Side-chain swaps in a nanobody against a bacterial FHA domain

The target, from a bacterial FHA domain-containing protein: MMELHILNKASGDTLGEFALGDSSELIIGRDESCDVRINARSISREHCVIEQVDGEMRIRDMDSRGGTYCDNERINEIRIEDGMEITVGPAVLRFLDSGL

The starting nanobody: QVQLQESGGGLVQAGGSLRLSCTTSGFDVQDYILSWFRQAPGEEREFVGAISGDDGRTYYADSVKGRFTISRDNAKNTFYLQMNSLKTEDTAVYYCAAAFEIEWGGFPLVPYTYWGQGTQVTVSS

The site combines strands and loops. The nanobody's CDR3 forms backbone hydrogen bonds with target Asp35, Arg37 and Asn39 and covers a hydrophobic patch that includes target Ile6, Leu15, Phe18 and Val36. CDR1 meets the target loop from Ala40 to Ser42, and CDR2 lies near target Arg30.

Residues are numbered sequentially along each chain, without an antibody numbering scheme. Every structure here, and every verdict on whether a swap strengthens binding, weakens it or leaves it alone, comes from computation rather than measurement. Each design makes one swap in the running best and is compared with it.

1. Changing threonine 113 to valine in CDR3 ranks better and gives the new running best. Neither residue holds a steady contact with the target at this stage. Valine replaces a hydroxyl with a methyl on a similar branched shape, but the contacts do not explain the gain.

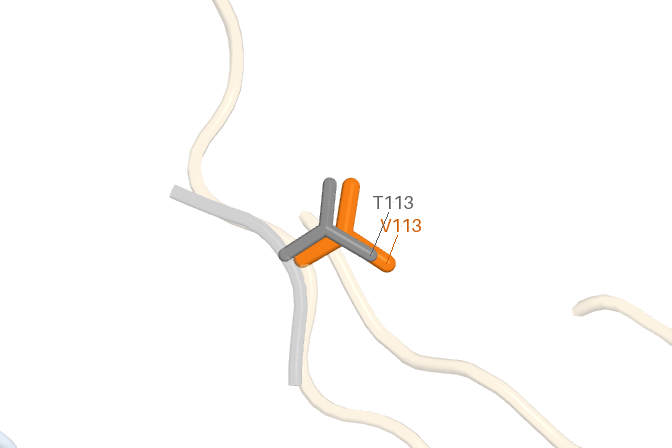
Threonine 113 to valine, with the old side chain gray and the new one orange; target residues, blue in close-ups, are too distant to appear here. Throughout, dashed lines are the polar contacts of just the one model drawn; the discussion ignores those that don't recur across predictions.

2. Swapping tyrosine 114 to valine in CDR3 is predicted to be harmless, but with no gain the tyrosine stays. Its hydrogen bonds to target Asn8 and Ser11 disappear, and valine only grazes target Ala10 and Ser11. New packing of binder Val2 against target Ala10 and binder Tyr32 against target Pro90 may compensate.

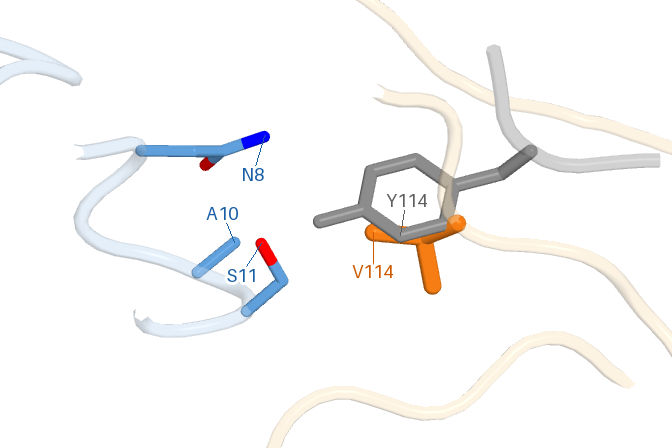
Tyrosine 114 to valine, beside target Asn8, Ala10 and Ser11.

3. With glycine 53 to arginine in CDR2, the design comes out behind in the prediction. Glycine sits just within reach of target Arg41, and the variant cannot be placed reliably. A long, positive side chain plausibly fits poorly near target Arg30 and Arg41.

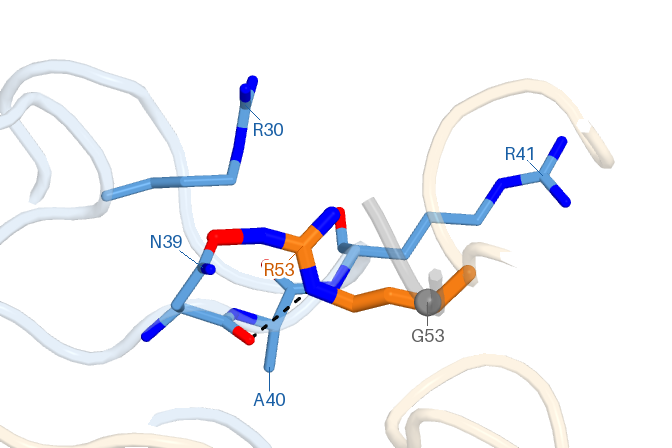
Glycine 53 to arginine, with target Arg30, Asn39, Ala40 and Arg41.

4. Taking isoleucine 102 to aspartate in CDR3 ranks far worse. Isoleucine rests against target Ile6 in the hydrophobic patch. The variant has no dependable pose, but burying a carboxylate among nonpolar side chains would likely cost it its water and offer little in return.

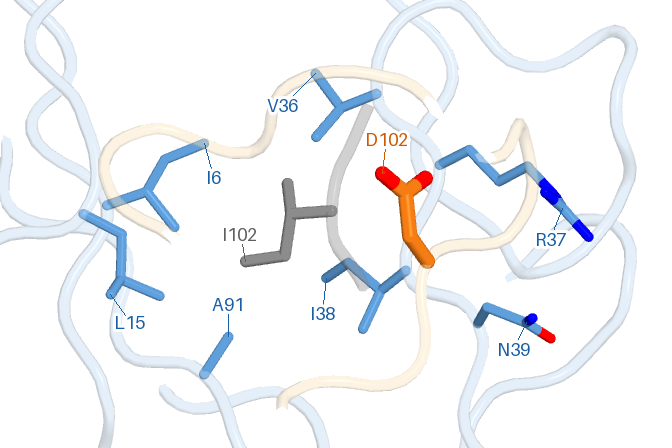
Isoleucine 102 to aspartate, laid onto the earlier design's pose, among target residues including Ile6, Leu15, Val36 and Ile38.

5. The CDR3 swap of glutamate 103 to arginine is expected to hurt. Glutamate pairs its backbone with that of target Arg37, lies against that residue and forms a salt bridge with it. How the variant sits is uncertain, though turning attraction into repulsion is a reasonable explanation.

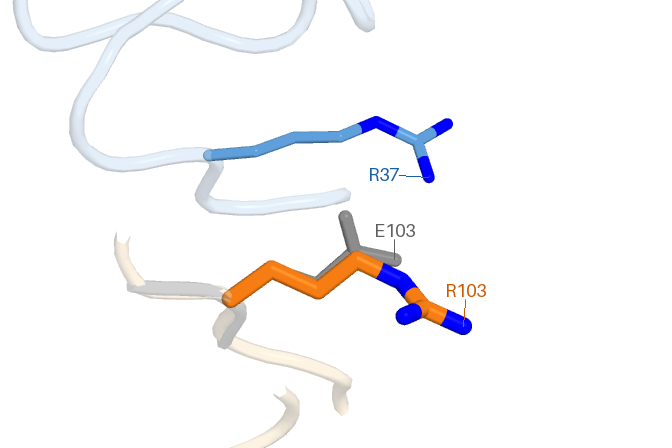
Glutamate 103 to arginine, next to target Arg37.

6. Changing tryptophan 104 to methionine in CDR3 ranks about the same, so tryptophan is kept. The large ring touches target Leu4, Ile6, Phe18 and Val36, whereas methionine reaches only Phe18 and Val36. A smaller, flexible hydrophobic side chain apparently covers enough of this patch.

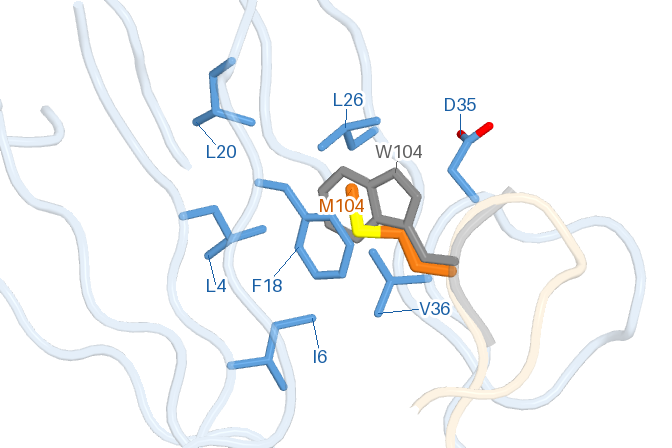
Tryptophan 104 to methionine, with target residues including Leu4, Ile6, Phe18 and Val36.

7. Swapping glycine 53 to aspartate is predicted to be harmful. Where glycine skimmed target Arg41, aspartate brushes target Arg30, Asn39 and Arg41 without forming a salt bridge. Binder Gln30 loses its backbone hydrogen bond and packing with target Arg41, and binder Asp31 loses its packing with target Ala40. Since both charges fare badly, crowding may matter more than the sign of the charge.

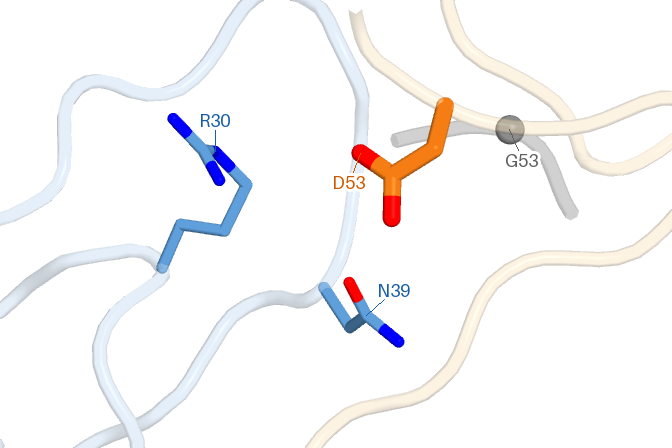
Glycine 53 to aspartate, near target Arg30 and Asn39.

8. The design with tyrosine 114 to lysine comes out level in the prediction and is not carried forward. Lysine gives up the hydrogen bonds to target Asn8 and Ser11 and finds no lasting partner. Binder Val2, Tyr32 and Asp54 gain packing, while binder Gln30 loses its backbone bond to target Arg41. Together with the valine result, this suggests that the tyrosine's contacts are dispensable.

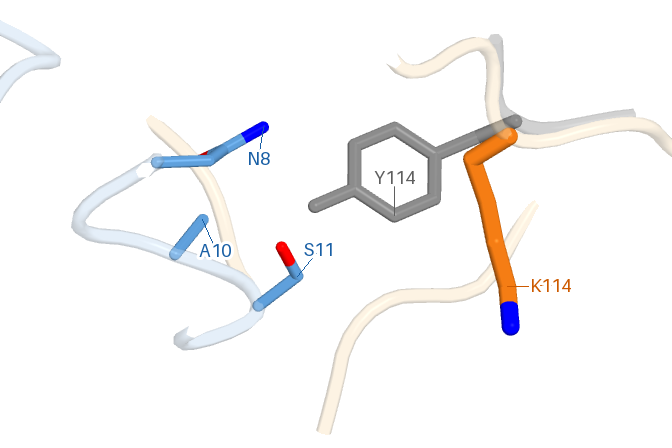
Tyrosine 114 to lysine, with target Asn8, Ala10 and Ser11.

9. Changing aspartate 31 to asparagine in CDR1 ranks worse. Aspartate nestles against target Ala40 and Pro90 and hydrogen bonds to both the backbone and side chain of target Ser42. The variant's placement is unreliable, but asparagine is nearly the same size, which points to a need for the charged carboxylate.

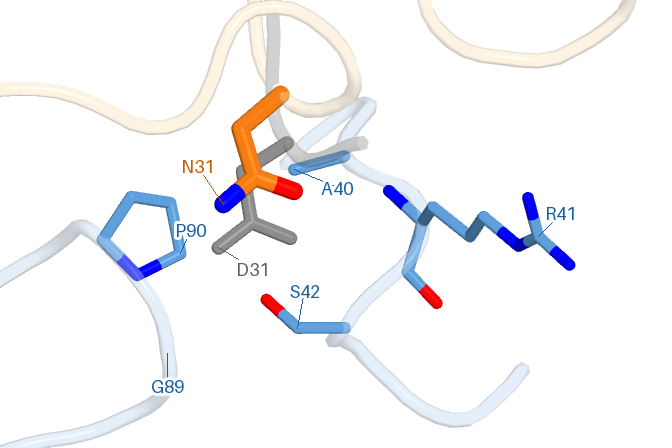
Aspartate 31 to asparagine, with target Ala40, Arg41, Ser42, Gly89 and Pro90.

10. Swapping glutamine 30 to aspartate in CDR1 is expected to make little difference, and glutamine stays. Aspartate keeps the backbone hydrogen bond and packing with target Arg41 and adds a salt bridge to it. That attraction may merely repay the cost of partly drawing both charges out of water.

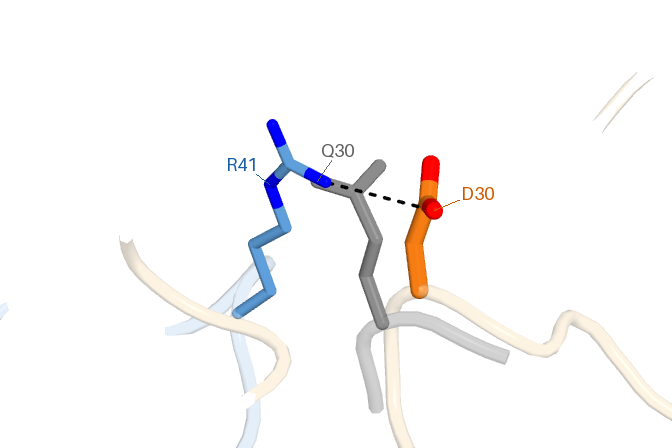
Glutamine 30 to aspartate, beside target Arg41.

11. With aspartate 31 to leucine, the design is expected to be a weaker binder. No trustworthy pose emerges. Leucine branches much as aspartate does, but its side chain cannot hydrogen bond to target Ser42, a likely source of the loss.

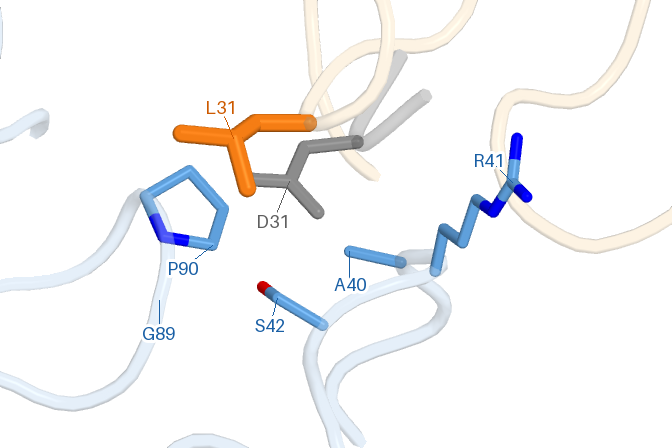
Aspartate 31 to leucine, near target Ala40, Arg41, Ser42 and Pro90.

12. Taking aspartate 31 to methionine comes out behind in the prediction. Its binding geometry is also unresolved. Methionine could in principle mould itself to target Ala40 and Pro90, but flexibility and hydrophobic surface seem no substitute for aspartate's polar contacts.

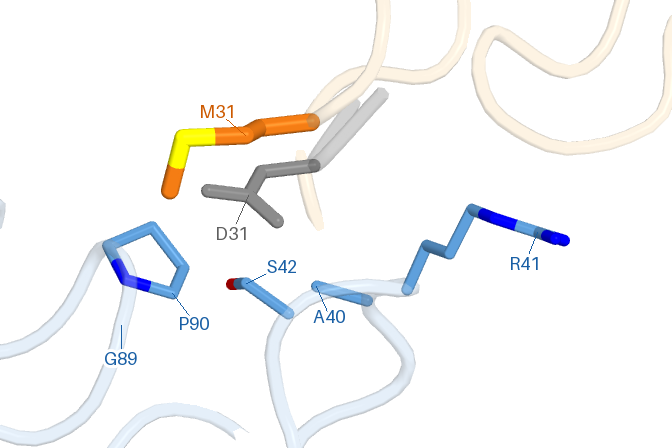
Aspartate 31 to methionine, near target Ala40, Arg41, Ser42 and Pro90.

13. Changing proline 111 to leucine in CDR3 ranks far better, and this design, which also carries Val113, becomes the running best. Proline made no stable contact, while leucine settles against target Leu15. Binder Asp54 gains a salt bridge with target Arg41, although binder Tyr112 leaves target Asp13 and binder Tyr114 loses its hydrogen bond to target Ser11. Wider coverage of the hydrophobic patch probably helps, and removing proline's backbone constraint may contribute.

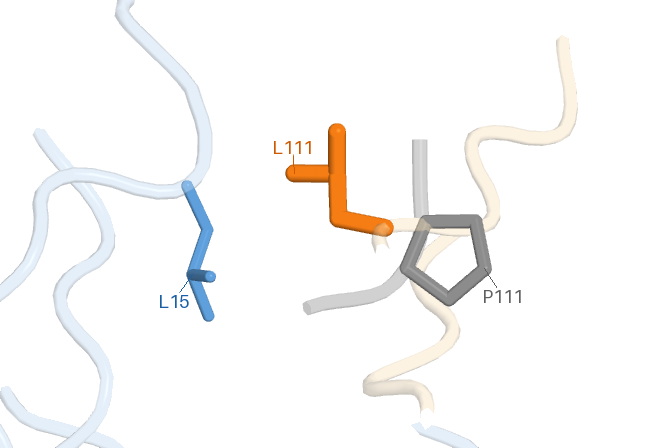
Proline 111 to leucine, with target Leu15.

14. On this new background, aspartate 31 to asparagine ranks far worse. Asparagine keeps the packing with target Ala40 and Pro90 and the hydrogen bonds to target Ser42 and the Arg41 backbone, while binder Asp54 loses its salt bridge with target Arg30. The local contacts do not explain so large a drop. One inference is that a neutral amide makes these hydrogen bonds less effectively than a carboxylate.

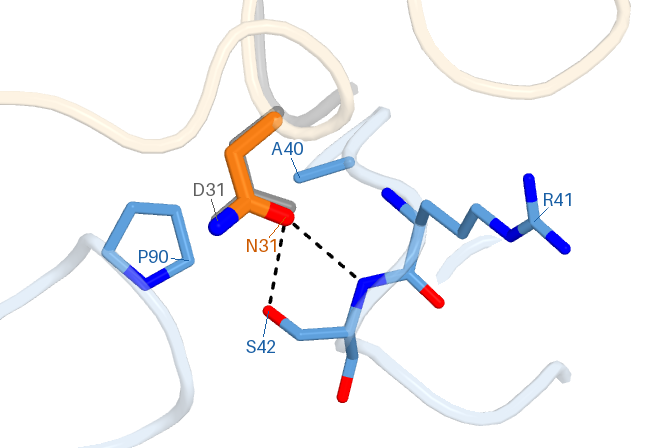
Aspartate 31 to asparagine, beside target Ala40, Arg41, Ser42 and Pro90.

15. Swapping glycine 53 to serine is predicted to be harmless, leaving the running best unchanged. In place of glycine's faint touch on target Arg41, serine hydrogen bonds to the backbone and side chain of target Asn39. Neighbouring binder Asp54 trades its salt bridges with target Arg30 and Arg41 for a bridge to Arg37 and packing against Asn39. A small neutral residue seems to fit, with gains and losses cancelling.

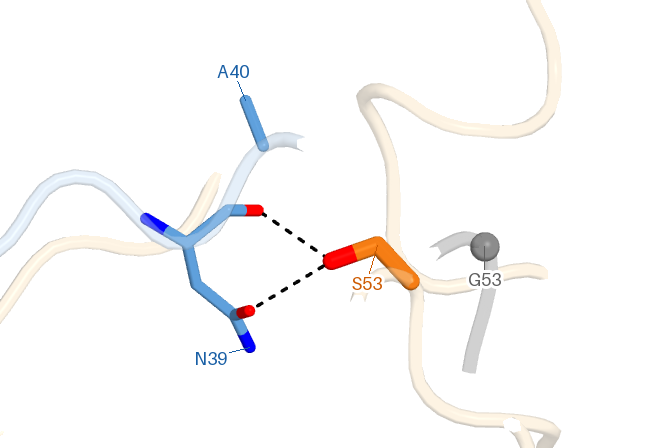
Glycine 53 to serine, with target Asn39 and Ala40.

16. The design with glutamine 30 to phenylalanine ranks about level and is set aside. The ring still leans on target Arg41, but the backbone hydrogen bond goes. Other contacts shift both ways: binder Tyr32, for example, gains target Pro90 and loses its bond to target Asn8. Position 30 appears tolerant of quite different side chains.

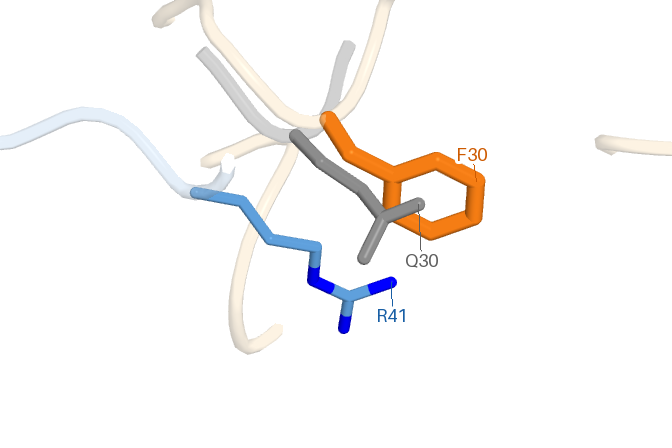
Glutamine 30 to phenylalanine, next to target Arg41.

17. Changing aspartate 31 to glutamate is expected to hurt badly. Glutamate retains a hydrogen bond to target Ser42 but loses those to the target backbone, along with the packing against target Ala40 and Pro90. Target Arg41 also loses its backbone bond with binder Gln30 and its salt bridge with binder Asp54. The charge is unchanged, so the extra methylene probably puts the carboxylate out of position.

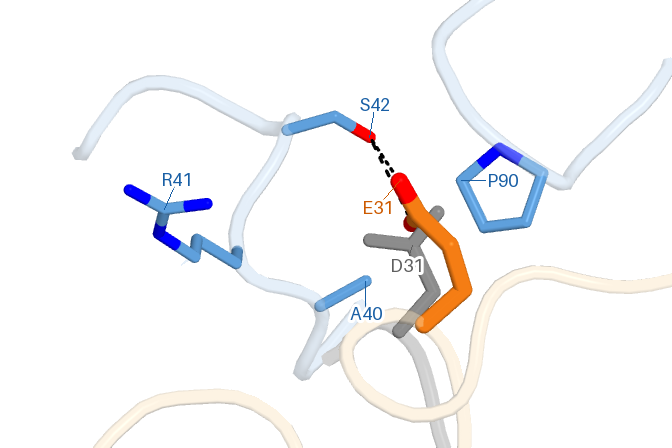
Aspartate 31 to glutamate, with target Ala40, Arg41, Ser42 and Pro90.

18. With glycine 105 to lysine in CDR3, the design comes out ahead in the prediction and becomes the running best. Both residues make the same backbone hydrogen bond with target Asp35, and binder Phe100 loses its packing with target Ile38, so the contacts leave the gain unexplained. Lysine might stiffen the loop or feel a general attraction to target Asp35, but no salt bridge appears.

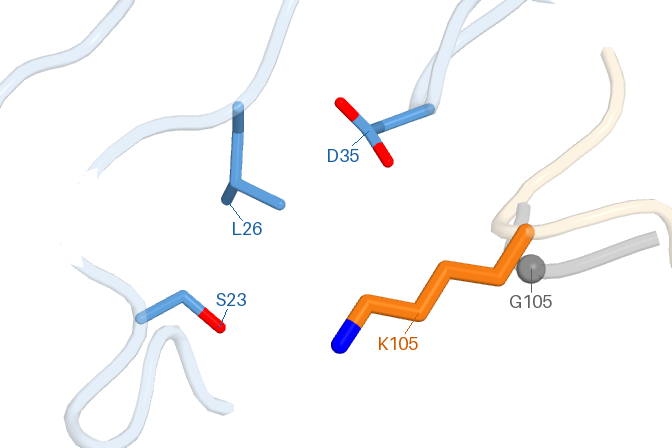
Glycine 105 to lysine, near target Ser23, Leu26 and Asp35.

19. In the design carrying Lys105, glycine 53 to arginine ranks far worse. Unlike glycine, arginine hydrogen bonds to target Asn39 and presses against Asn39 and Ala40, but it also brings its positive charge close to target Arg30. Binder Asp54 loses its salt bridge with target Arg41, though binder Gln30 and Phe100 gain contacts. Repulsion and bulk probably outweigh the additions.

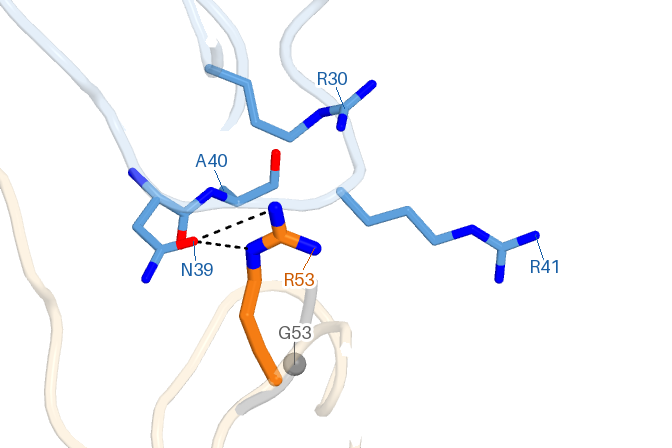
Glycine 53 to arginine, among target Arg30, Asn39, Ala40 and Arg41.

The overall best is design 18, which combines threonine 113 to valine, proline 111 to leucine and glycine 105 to lysine. It ranks far better than the start, and its interface is predicted with confidence. In that complex, binder Leu111 touches target Asp13 and Leu15, and binder Val113 now touches target Asn8.

Its sequence: QVQLQESGGGLVQAGGSLRLSCTTSGFDVQDYILSWFRQAPGEEREFVGAISGDDGRTYYADSVKGRFTISRDNAKNTFYLQMNSLKTEDTAVYYCAAAFEIEWKGFPLVLYVYWGQGTQVTVSS

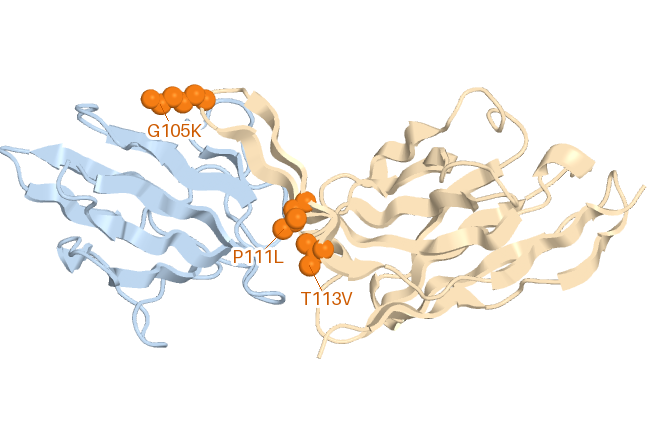
The whole final complex, with the target pale blue, the binder pale orange and the side chains that differ from the start as orange spheres.

Against this target, the predictions favor a CDR3 whose positions 101, 103 and 105 pair with the backbone of target Asn39, Arg37 and Asp35, with glutamate at 103 to match the arginine. They also favor hydrophobic side chains at binder positions 100, 102, 104, 109 and 111 over the patch around target Ile6, Leu15 and Phe18, although 100 and 109 are supported by contacts alone. Leucine at 111 brings the largest predicted gain, and methionine can stand in at 104. Lysine at 105 and valine at 113 are preferred for less clear reasons.

Outside CDR3, the predictions favor aspartate at binder position 31, where both charge and length seem to matter for the target's Ser42 loop, and glycine or serine at binder position 53. Binder positions 30 and 114 accept varied side chains. The things to avoid in the binder are replacing Asp31, even conservatively, a larger charged residue at 53, a carboxylate at 102 and a positive charge at 103.